Designing a minibinder against the repressor SdpR

How does a small protein cover a helical surface where large aromatic and aliphatic side chains lie among arginines? It has to shield the greasy groups from water while leaving the charged ones either solvated or paired. That is the problem posed by this site on SdpR, a bacterial transcriptional repressor.

Target sequence: MDVIGALAEPARRRIAEVLLTGDASVGDLVDALRMSQPAVSKHLRVLRDAGVVTVRAHAQQRIYHLEAGPFRQLDAWLTPYRRLWSRHRDALGEHLLEEEP

Starting binder: SLSEEEKRRMARELLEEARRILEENPGDPEADAEAEAKFLFAVPLVAIVLDPDLIRMSADLLGIPVEELLETMGLTEEDFEAAEREHAQ

A model of the two together, with the target as the first chain:
């Protein structure tokens, strides 16, 4: 559940969204999010501690990368809940359409 | 990290919004997908906080008995009753 806690804060979700489009430095994130550098760095520390991002040194900068693993684990944890949701929608569909698509 | 109160508030808001989306847009696949996304983000928070009202809201949204949701969550009815006693105070 570390990924849920890490992404509960909206600013950290915005950071993750930027990193979905490509690796980024702190400066890139500061520019993209219009947040102070100390704030961005603090959020990145939380994301890194949760395993959501990794960091590497490149050309005197720290470059952050979004990790797929924690999201894959959360997705697997969510599988029975997706099934319950599908059952709810399927029950409504059966009432209206008599077939499952 | 988020406090328990913040997790509870966030889960409640997500579940309420998911319900509203479905009620306002019956049979709309995009609305169903949006409501599902909100539910799926809320349910891990619900599992952490174990608030009985949030569990009931989740089961109601799914259209299933609370007991079935508890089984999926890996919780016993005793766990649920203990949570109810804690929140009744």
């Amino acid at each position: 559940m570390d990924v849920i806690g890490a992404l509960a804060e909206p600013a950290r979700r915005r950071i993750a969204e930027v990193l979905l489009t490509g690796d980024a430095s702190v400066g890139d994130l500061v520019d993209a999010l219009r947040m102070s550098q100390p704030a961005v760095s603090k959020h990145l520390r939380v994301l890194r501690d949760a395993g959501v991002v990794t960091v590497r040194a490149h050309a005197q900068q720290r470059i952050y990368h979004l990790e797929a693993g924690p999201f894959r684990q959360l997705d697997a944890w969510l599988t029975p809940y997706r099934r319950l949701w599908s059952r709810h929608r399927d029950a409504l569909g059966e009432h209206l359409l008599e077939e499952e698509p | 990290s988020l406090s328990e109160e913040e997790k509870r508030r966030m889960a409640r808001e997500l579940l309420e919004e998911a319900r509203r989306i479905l009620e306002e847009n019956p049979g709309d696949p995009e609305a169903d997908a949006e409501a599902e996304a909100k539910f799926l983000f809320a349910v891990p928070l619900v599992a952490i906080v174990l608030d009985p009202d949030l569990i009931r809201m989740s089961a109601d949204l799914l259209g299933i008995p609370v007991e079935e949701l508890l089984e999926t969550m890996g919780l016993t009815e005793e766990d649920f009753e203990a949570a109810e006693r804690e929140h009744a105070q």

All structures and effects on binding here are a model's predictions, presumably reasonable guesses but never measured. Each round mutates the binder and compares it with the baseline, the best design so far.

Problem 1. What do L22E in the first helix and P44M in the second do to the starting binder?

Solution. The pair ranks better and becomes the baseline. Glu22 keeps leucine's contact with target Trp85 and adds packing and a hydrogen bond with target His88. Met44, like the proline, touches the target's Ile4, Trp77 and Leu78, but exchanges Met1 for Leu74. The new polar bond and a more helix-friendly hydrophobic residue could both help, though this round cannot separate them.

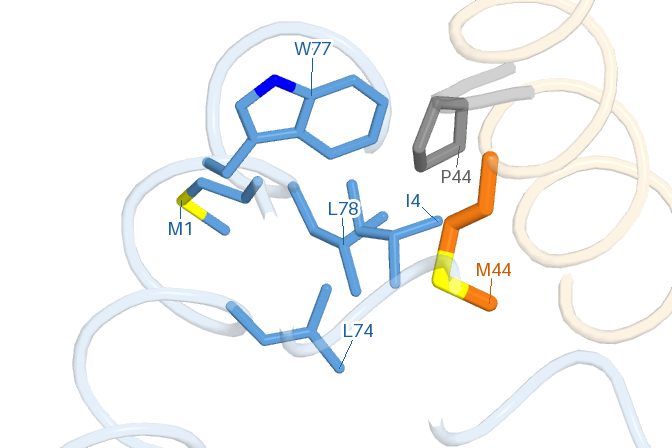
P44M beside target Ile4, Leu74, Trp77 and Leu78, with the old side chain gray, the new one orange and target residues blue. Each close-up shows one of several predicted models, with close polar atoms joined by dashes; only those that persist from model to model count as bonds in the text.

Problem 2. How does the binder fare with M10E in the first helix and F41M in the second?

Solution. Predicted affinity increases, and both mutations carry forward. Met10 only grazes target Ala8, whereas Glu10 rests on target Pro10 and forms a salt bridge with target Arg13. Binder position 41 lies against that arginine before and after. Charge pairing is a plausible explanation, but neither mutation is tested alone. Meanwhile, binder Met44 loses touch with target Trp77 and Leu78.

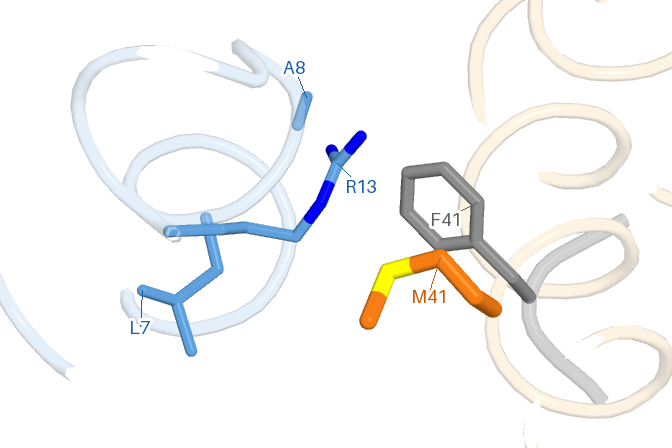
F41M with target Leu7, Ala8 and Arg13.

Problem 3. What follows from K7I, early in the first helix?

Solution. This design ranks better and is the new baseline. Lys7 hardly reaches target Ala8, and Ile7 has no consistent target partner. Binder Leu2 also loses a backbone hydrogen bond to target Glu9. The contacts do not explain the gain.

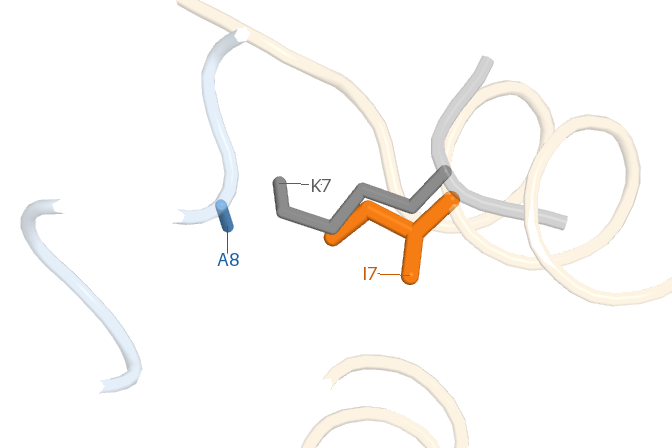
K7I with target Ala8.

Problem 4. What happens when the second helix takes E36K and L40T?

Solution. Predicted affinity decreases, so the baseline stays. Leu40 sits against the target's Leu78, Tyr81 and Arg82, while the smaller, polar Thr40 merely brushes Leu78 and Arg82. Lys36 retains contact with target Trp85 and also meets Arg82, bringing like charges together. Either lost packing or repulsion could be responsible.

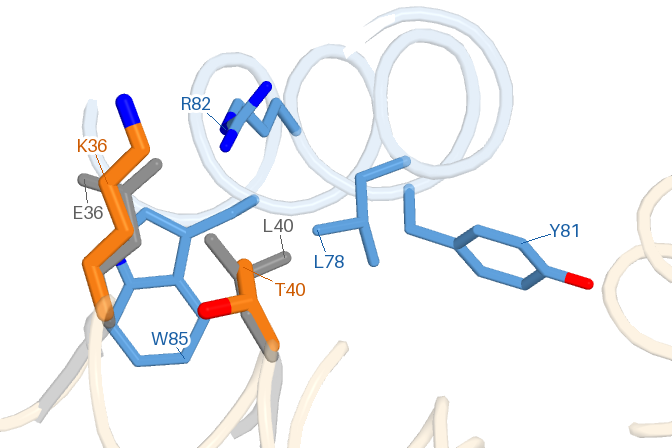
L40T and E36K among target Leu78, Tyr81, Arg82 and Trp85.

Problem 5. How do S1A at the amino terminus and A35Y in the second helix compare with the baseline?

Solution. Together they rank far worse. Binder position 1 makes no lasting target contact in either form. Tyr35 touches target Trp85 as alanine does, but binder Asp32 loses its hydrogen bond to that tryptophan, and binder Glu22 stops packing against target Trp85 and His88. The bulky ring probably crowds its neighbors.

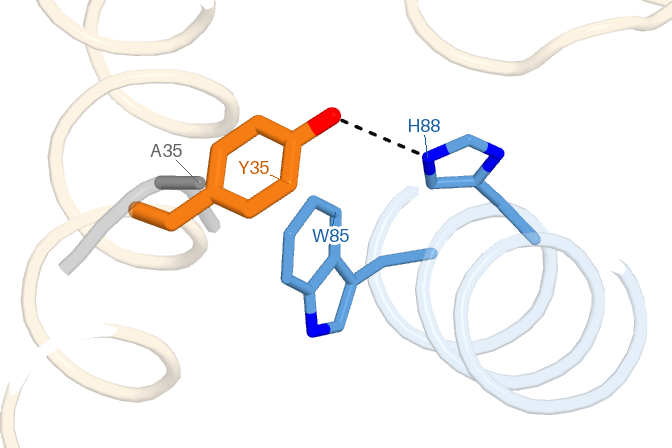
A35Y near target Trp85 and His88.

Problem 6. What is the effect of L2M in the opening loop?

Solution. The ranking is essentially unchanged, and the baseline keeps Leu2. Both side chains lie against target Glu9, and Met2 adds a backbone hydrogen bond to it. Such a bond near a chain end may be worth little when water can supply the same.

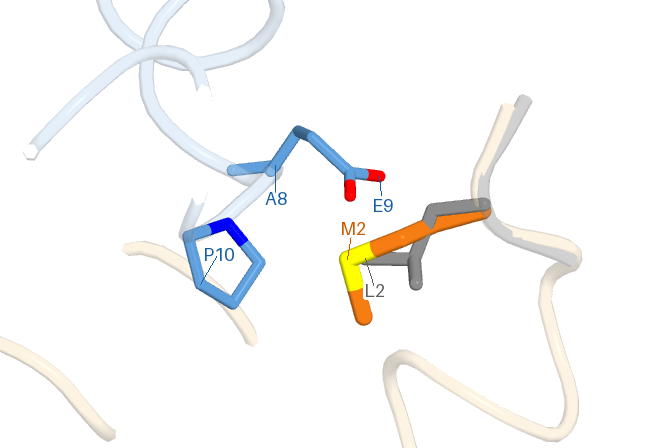
L2M beside target Ala8, Glu9 and Pro10.

Problem 7. What if M44P returns the original residue to the second helix?

Solution. Predicted affinity decreases sharply. Met44 contacts target Ile4 and Leu74, while Pro44 keeps Ile4 and trades Leu74 for target Trp77 and Leu78. Touching more residues need not mean fitting better. Methionine's reach toward Leu74 may matter, and proline, lacking a backbone amide hydrogen, may strain the helix. This single mutation shows that the baseline benefits from Met44.

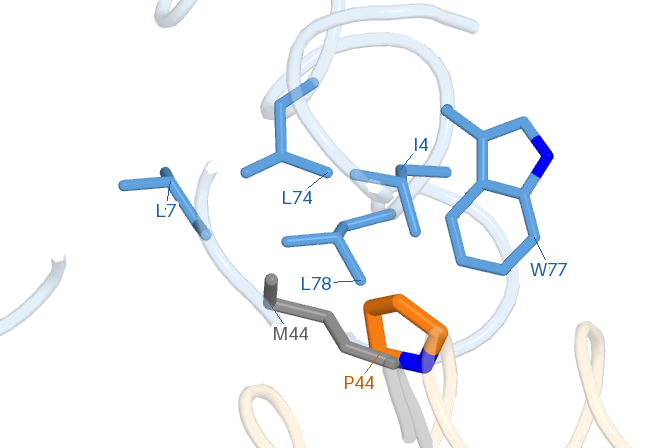
M44P among target Ile4, Leu7, Leu74, Trp77 and Leu78.

Problem 8. Where does L62F, in the third helix, leave the design?

Solution. It ranks worse. Leu62 nestles against target Leu84 and Trp85 and makes a backbone hydrogen bond to target His88. Phe62 preserves the bond and the tryptophan contact but loses Leu84. A branched aliphatic side chain seems to fit here better than a flat ring.

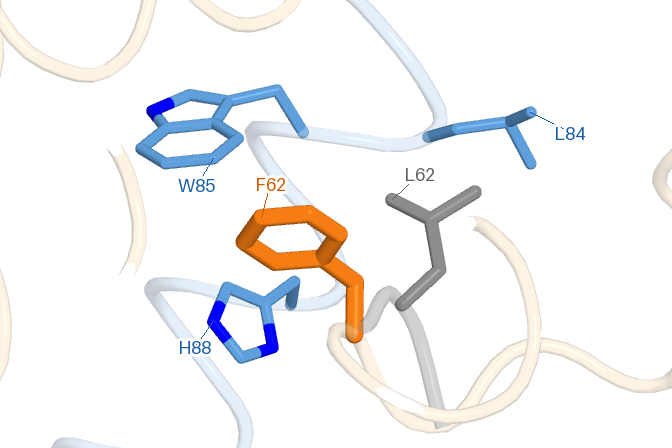
L62F with target Leu84, Trp85 and His88.

Problem 9. What comes of combining M41D and V43L in the second helix?

Solution. There is a decrease in predicted affinity. Asp41 replaces methionine's packing against target Arg13 with a salt bridge, but binder Glu10 loses its own bridge to that arginine. Leu43 touches target Tyr81 as valine does, while binder Phe39 loses contact with that ring. Each new residue may be displacing an existing interaction.

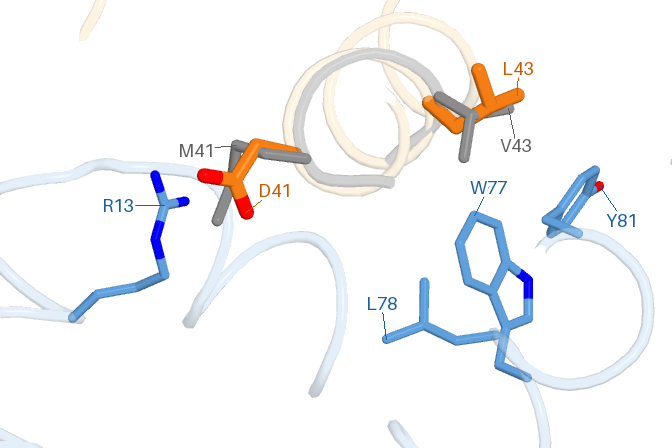
V43L and M41D with target Arg13, Trp77, Leu78 and Tyr81.

Problem 10. How does A35M alone affect the design?

Solution. The variant ranks worse. Met35 still meets target Trp85, but binder Glu22 gives up the target's Trp85 and His88, including the hydrogen bond, and pairs with target Arg89 instead. As with tyrosine, a larger side chain at position 35 appears to push Glu22 aside, and the new salt bridge does not make up the difference.

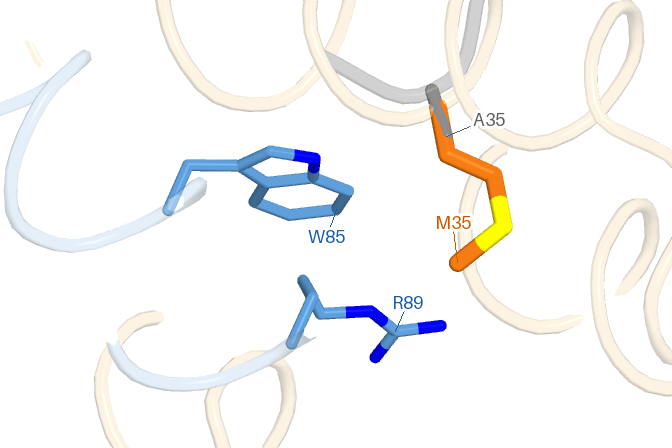
A35M near target Trp85 and Arg89.

Problem 11. What about A35T together with L61K in the third helix?

Solution. This combination ranks far worse. In the baseline, binder Ala35 and Leu61 both lie against target Trp85. The variant cannot be placed reliably on the target, so its contacts are unknown. A branched polar group and a charge may both be poor neighbors for the indole ring.

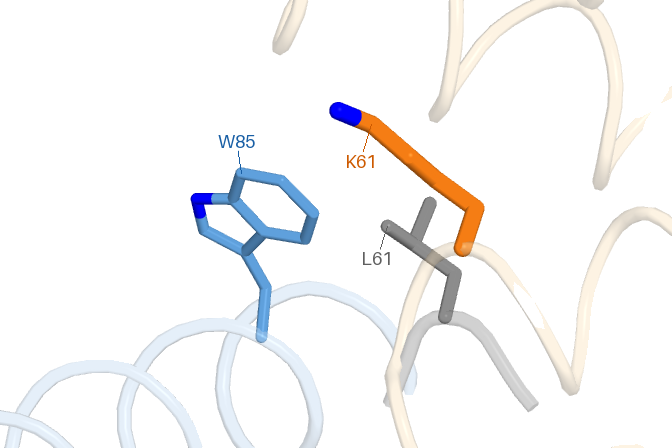
L61K beside target Trp85.

Problem 12. How does the binder respond to V43A paired with M44P?

Solution. A large decrease in predicted affinity follows. Ala43 keeps valine's contact with target Tyr81, although binder Leu69 loses its hold on that ring. Pro44 touches target Ile4 and Trp77 and again misses Leu74. Since proline alone is very costly, this round says little about Ala43.

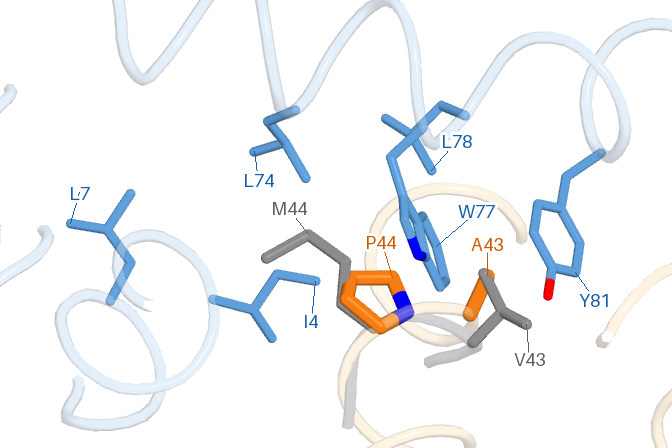
M44P and V43A with target Ile4, Leu74, Trp77 and Tyr81.

Problem 13. What results from F39L in the second helix and L61G in the third?

Solution. The design ranks far worse than the baseline. Phe39 spans target Tyr81 and Trp85, and Leu61 also covers Trp85. With both replaced, no trustworthy arrangement of the complex emerges. Both mutations remove hydrophobic surface, and glycine can loosen a helix, so either could contribute.

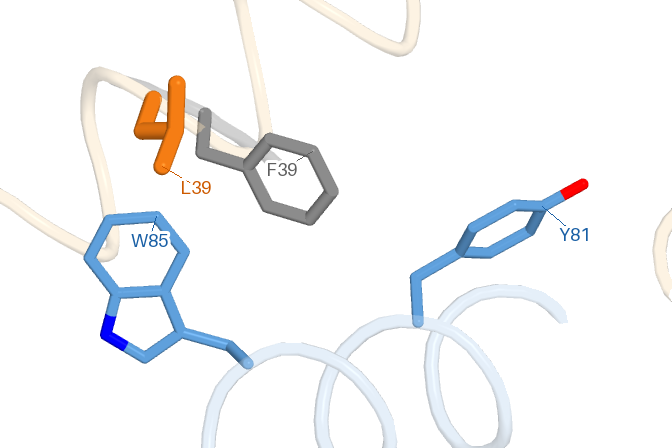
F39L with target Tyr81 and Trp85, the variant superimposed on the baseline's pose.

Problem 14. What do E22L in the first helix and F39A in the second do together?

Solution. Predicted affinity decreases steeply. Leu22 keeps target Trp85 but loses glutamate's packing and hydrogen bond with target His88. Ala39 also keeps Trp85 but cannot reach target Tyr81. Binder Leu40 and Leu62 lose contacts too, suggesting a wider loosening that cannot be assigned to one mutation.

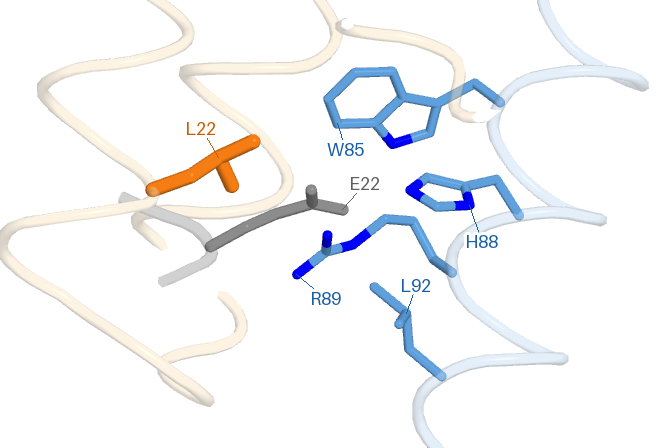
E22L among target Trp85, His88, Arg89 and Leu92.

Problem 15. How do V43Y in the second helix and T72M in the fourth fare?

Solution. They rank far worse. Tyr43 keeps valine's packing against target Tyr81, adds a hydrogen bond to it and reaches target Trp77. Met72 has the same target partners as threonine: Pro80, Tyr81 and Leu84. However, binder Ile64 loses target Leu84, and binder Met73 loses target Tyr81. The extra bulk may wedge the surrounding surfaces apart.

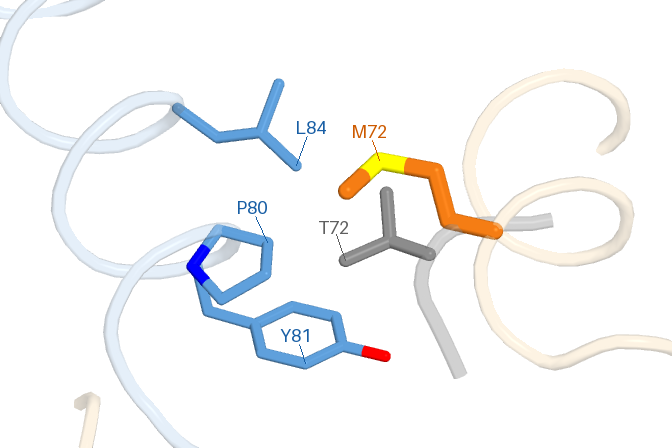
T72M with target Pro80, Tyr81 and Leu84.

Problem 16. What is the effect of L45F in the second helix with E68M in the fourth?

Solution. Predicted affinity decreases. Phe45, like leucine, simply contacts target Ala8. Glu68 forms a salt bridge with target Arg87, whereas Met68 only skims target Leu84. The lost charge pair is a likely cause, though the larger ring may also play a part.

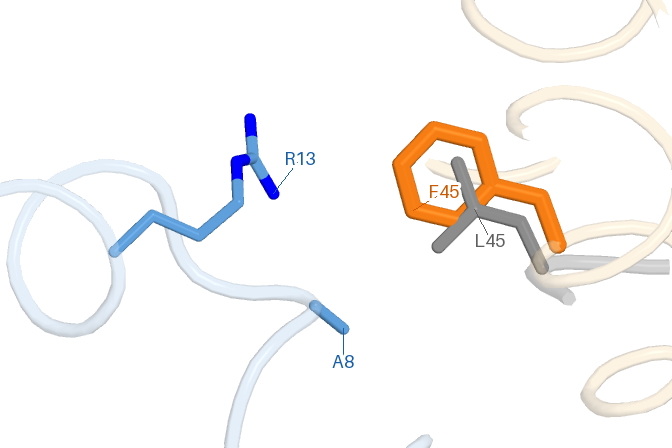
L45F near target Ala8 and Arg13.

The best design overall is the baseline from round 3. It carries K7I, M10E, L22E, F41M and P44M, and ranks far better than the start.

Final binder: SLSEEEIRREARELLEEARRIEEENPGDPEADAEAEAKFLMAVMLVAIVLDPDLIRMSADLLGIPVEELLETMGLTEEDFEAAEREHAQ

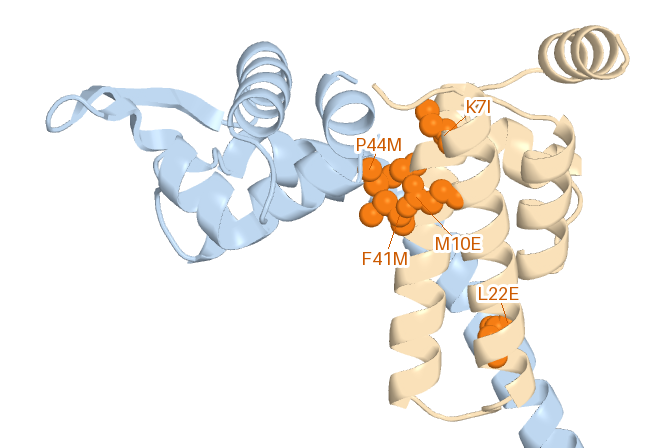
The whole final complex, with the target pale blue, the binder pale orange and the side chains that differ from the start as orange spheres.

The predictions favor a closely fitted hydrophobic surface around the target's Tyr81, Leu84 and Trp85. On the binder, that means an aromatic Phe39 spanning both rings, leucines at 40, 61 and 62, a small Ala35, and compact Val43 and Thr72. A flexible, nonpolar Met44 extends the surface to target Ile4 and Leu74. Single mutations support the choices at 35, 44 and 62, while the others rest on paired changes. Binder Ile7 is also favored over lysine, for no evident contact reason.

Around this core, the favored design places acidic side chains at polar target partners: Glu10 at Arg13, Glu22 at His88, Asp32 at Trp85 and Arg89, and Glu68 at Arg87. The predictions argue against proline at binder position 44, added bulk at 35 and phenylalanine at 62. More tentatively, they discourage shrinking the core's large hydrophobic residues, enlarging 43 and 72 together, placing lysine beside target Trp85, or adding an acid that competes for an arginine already paired.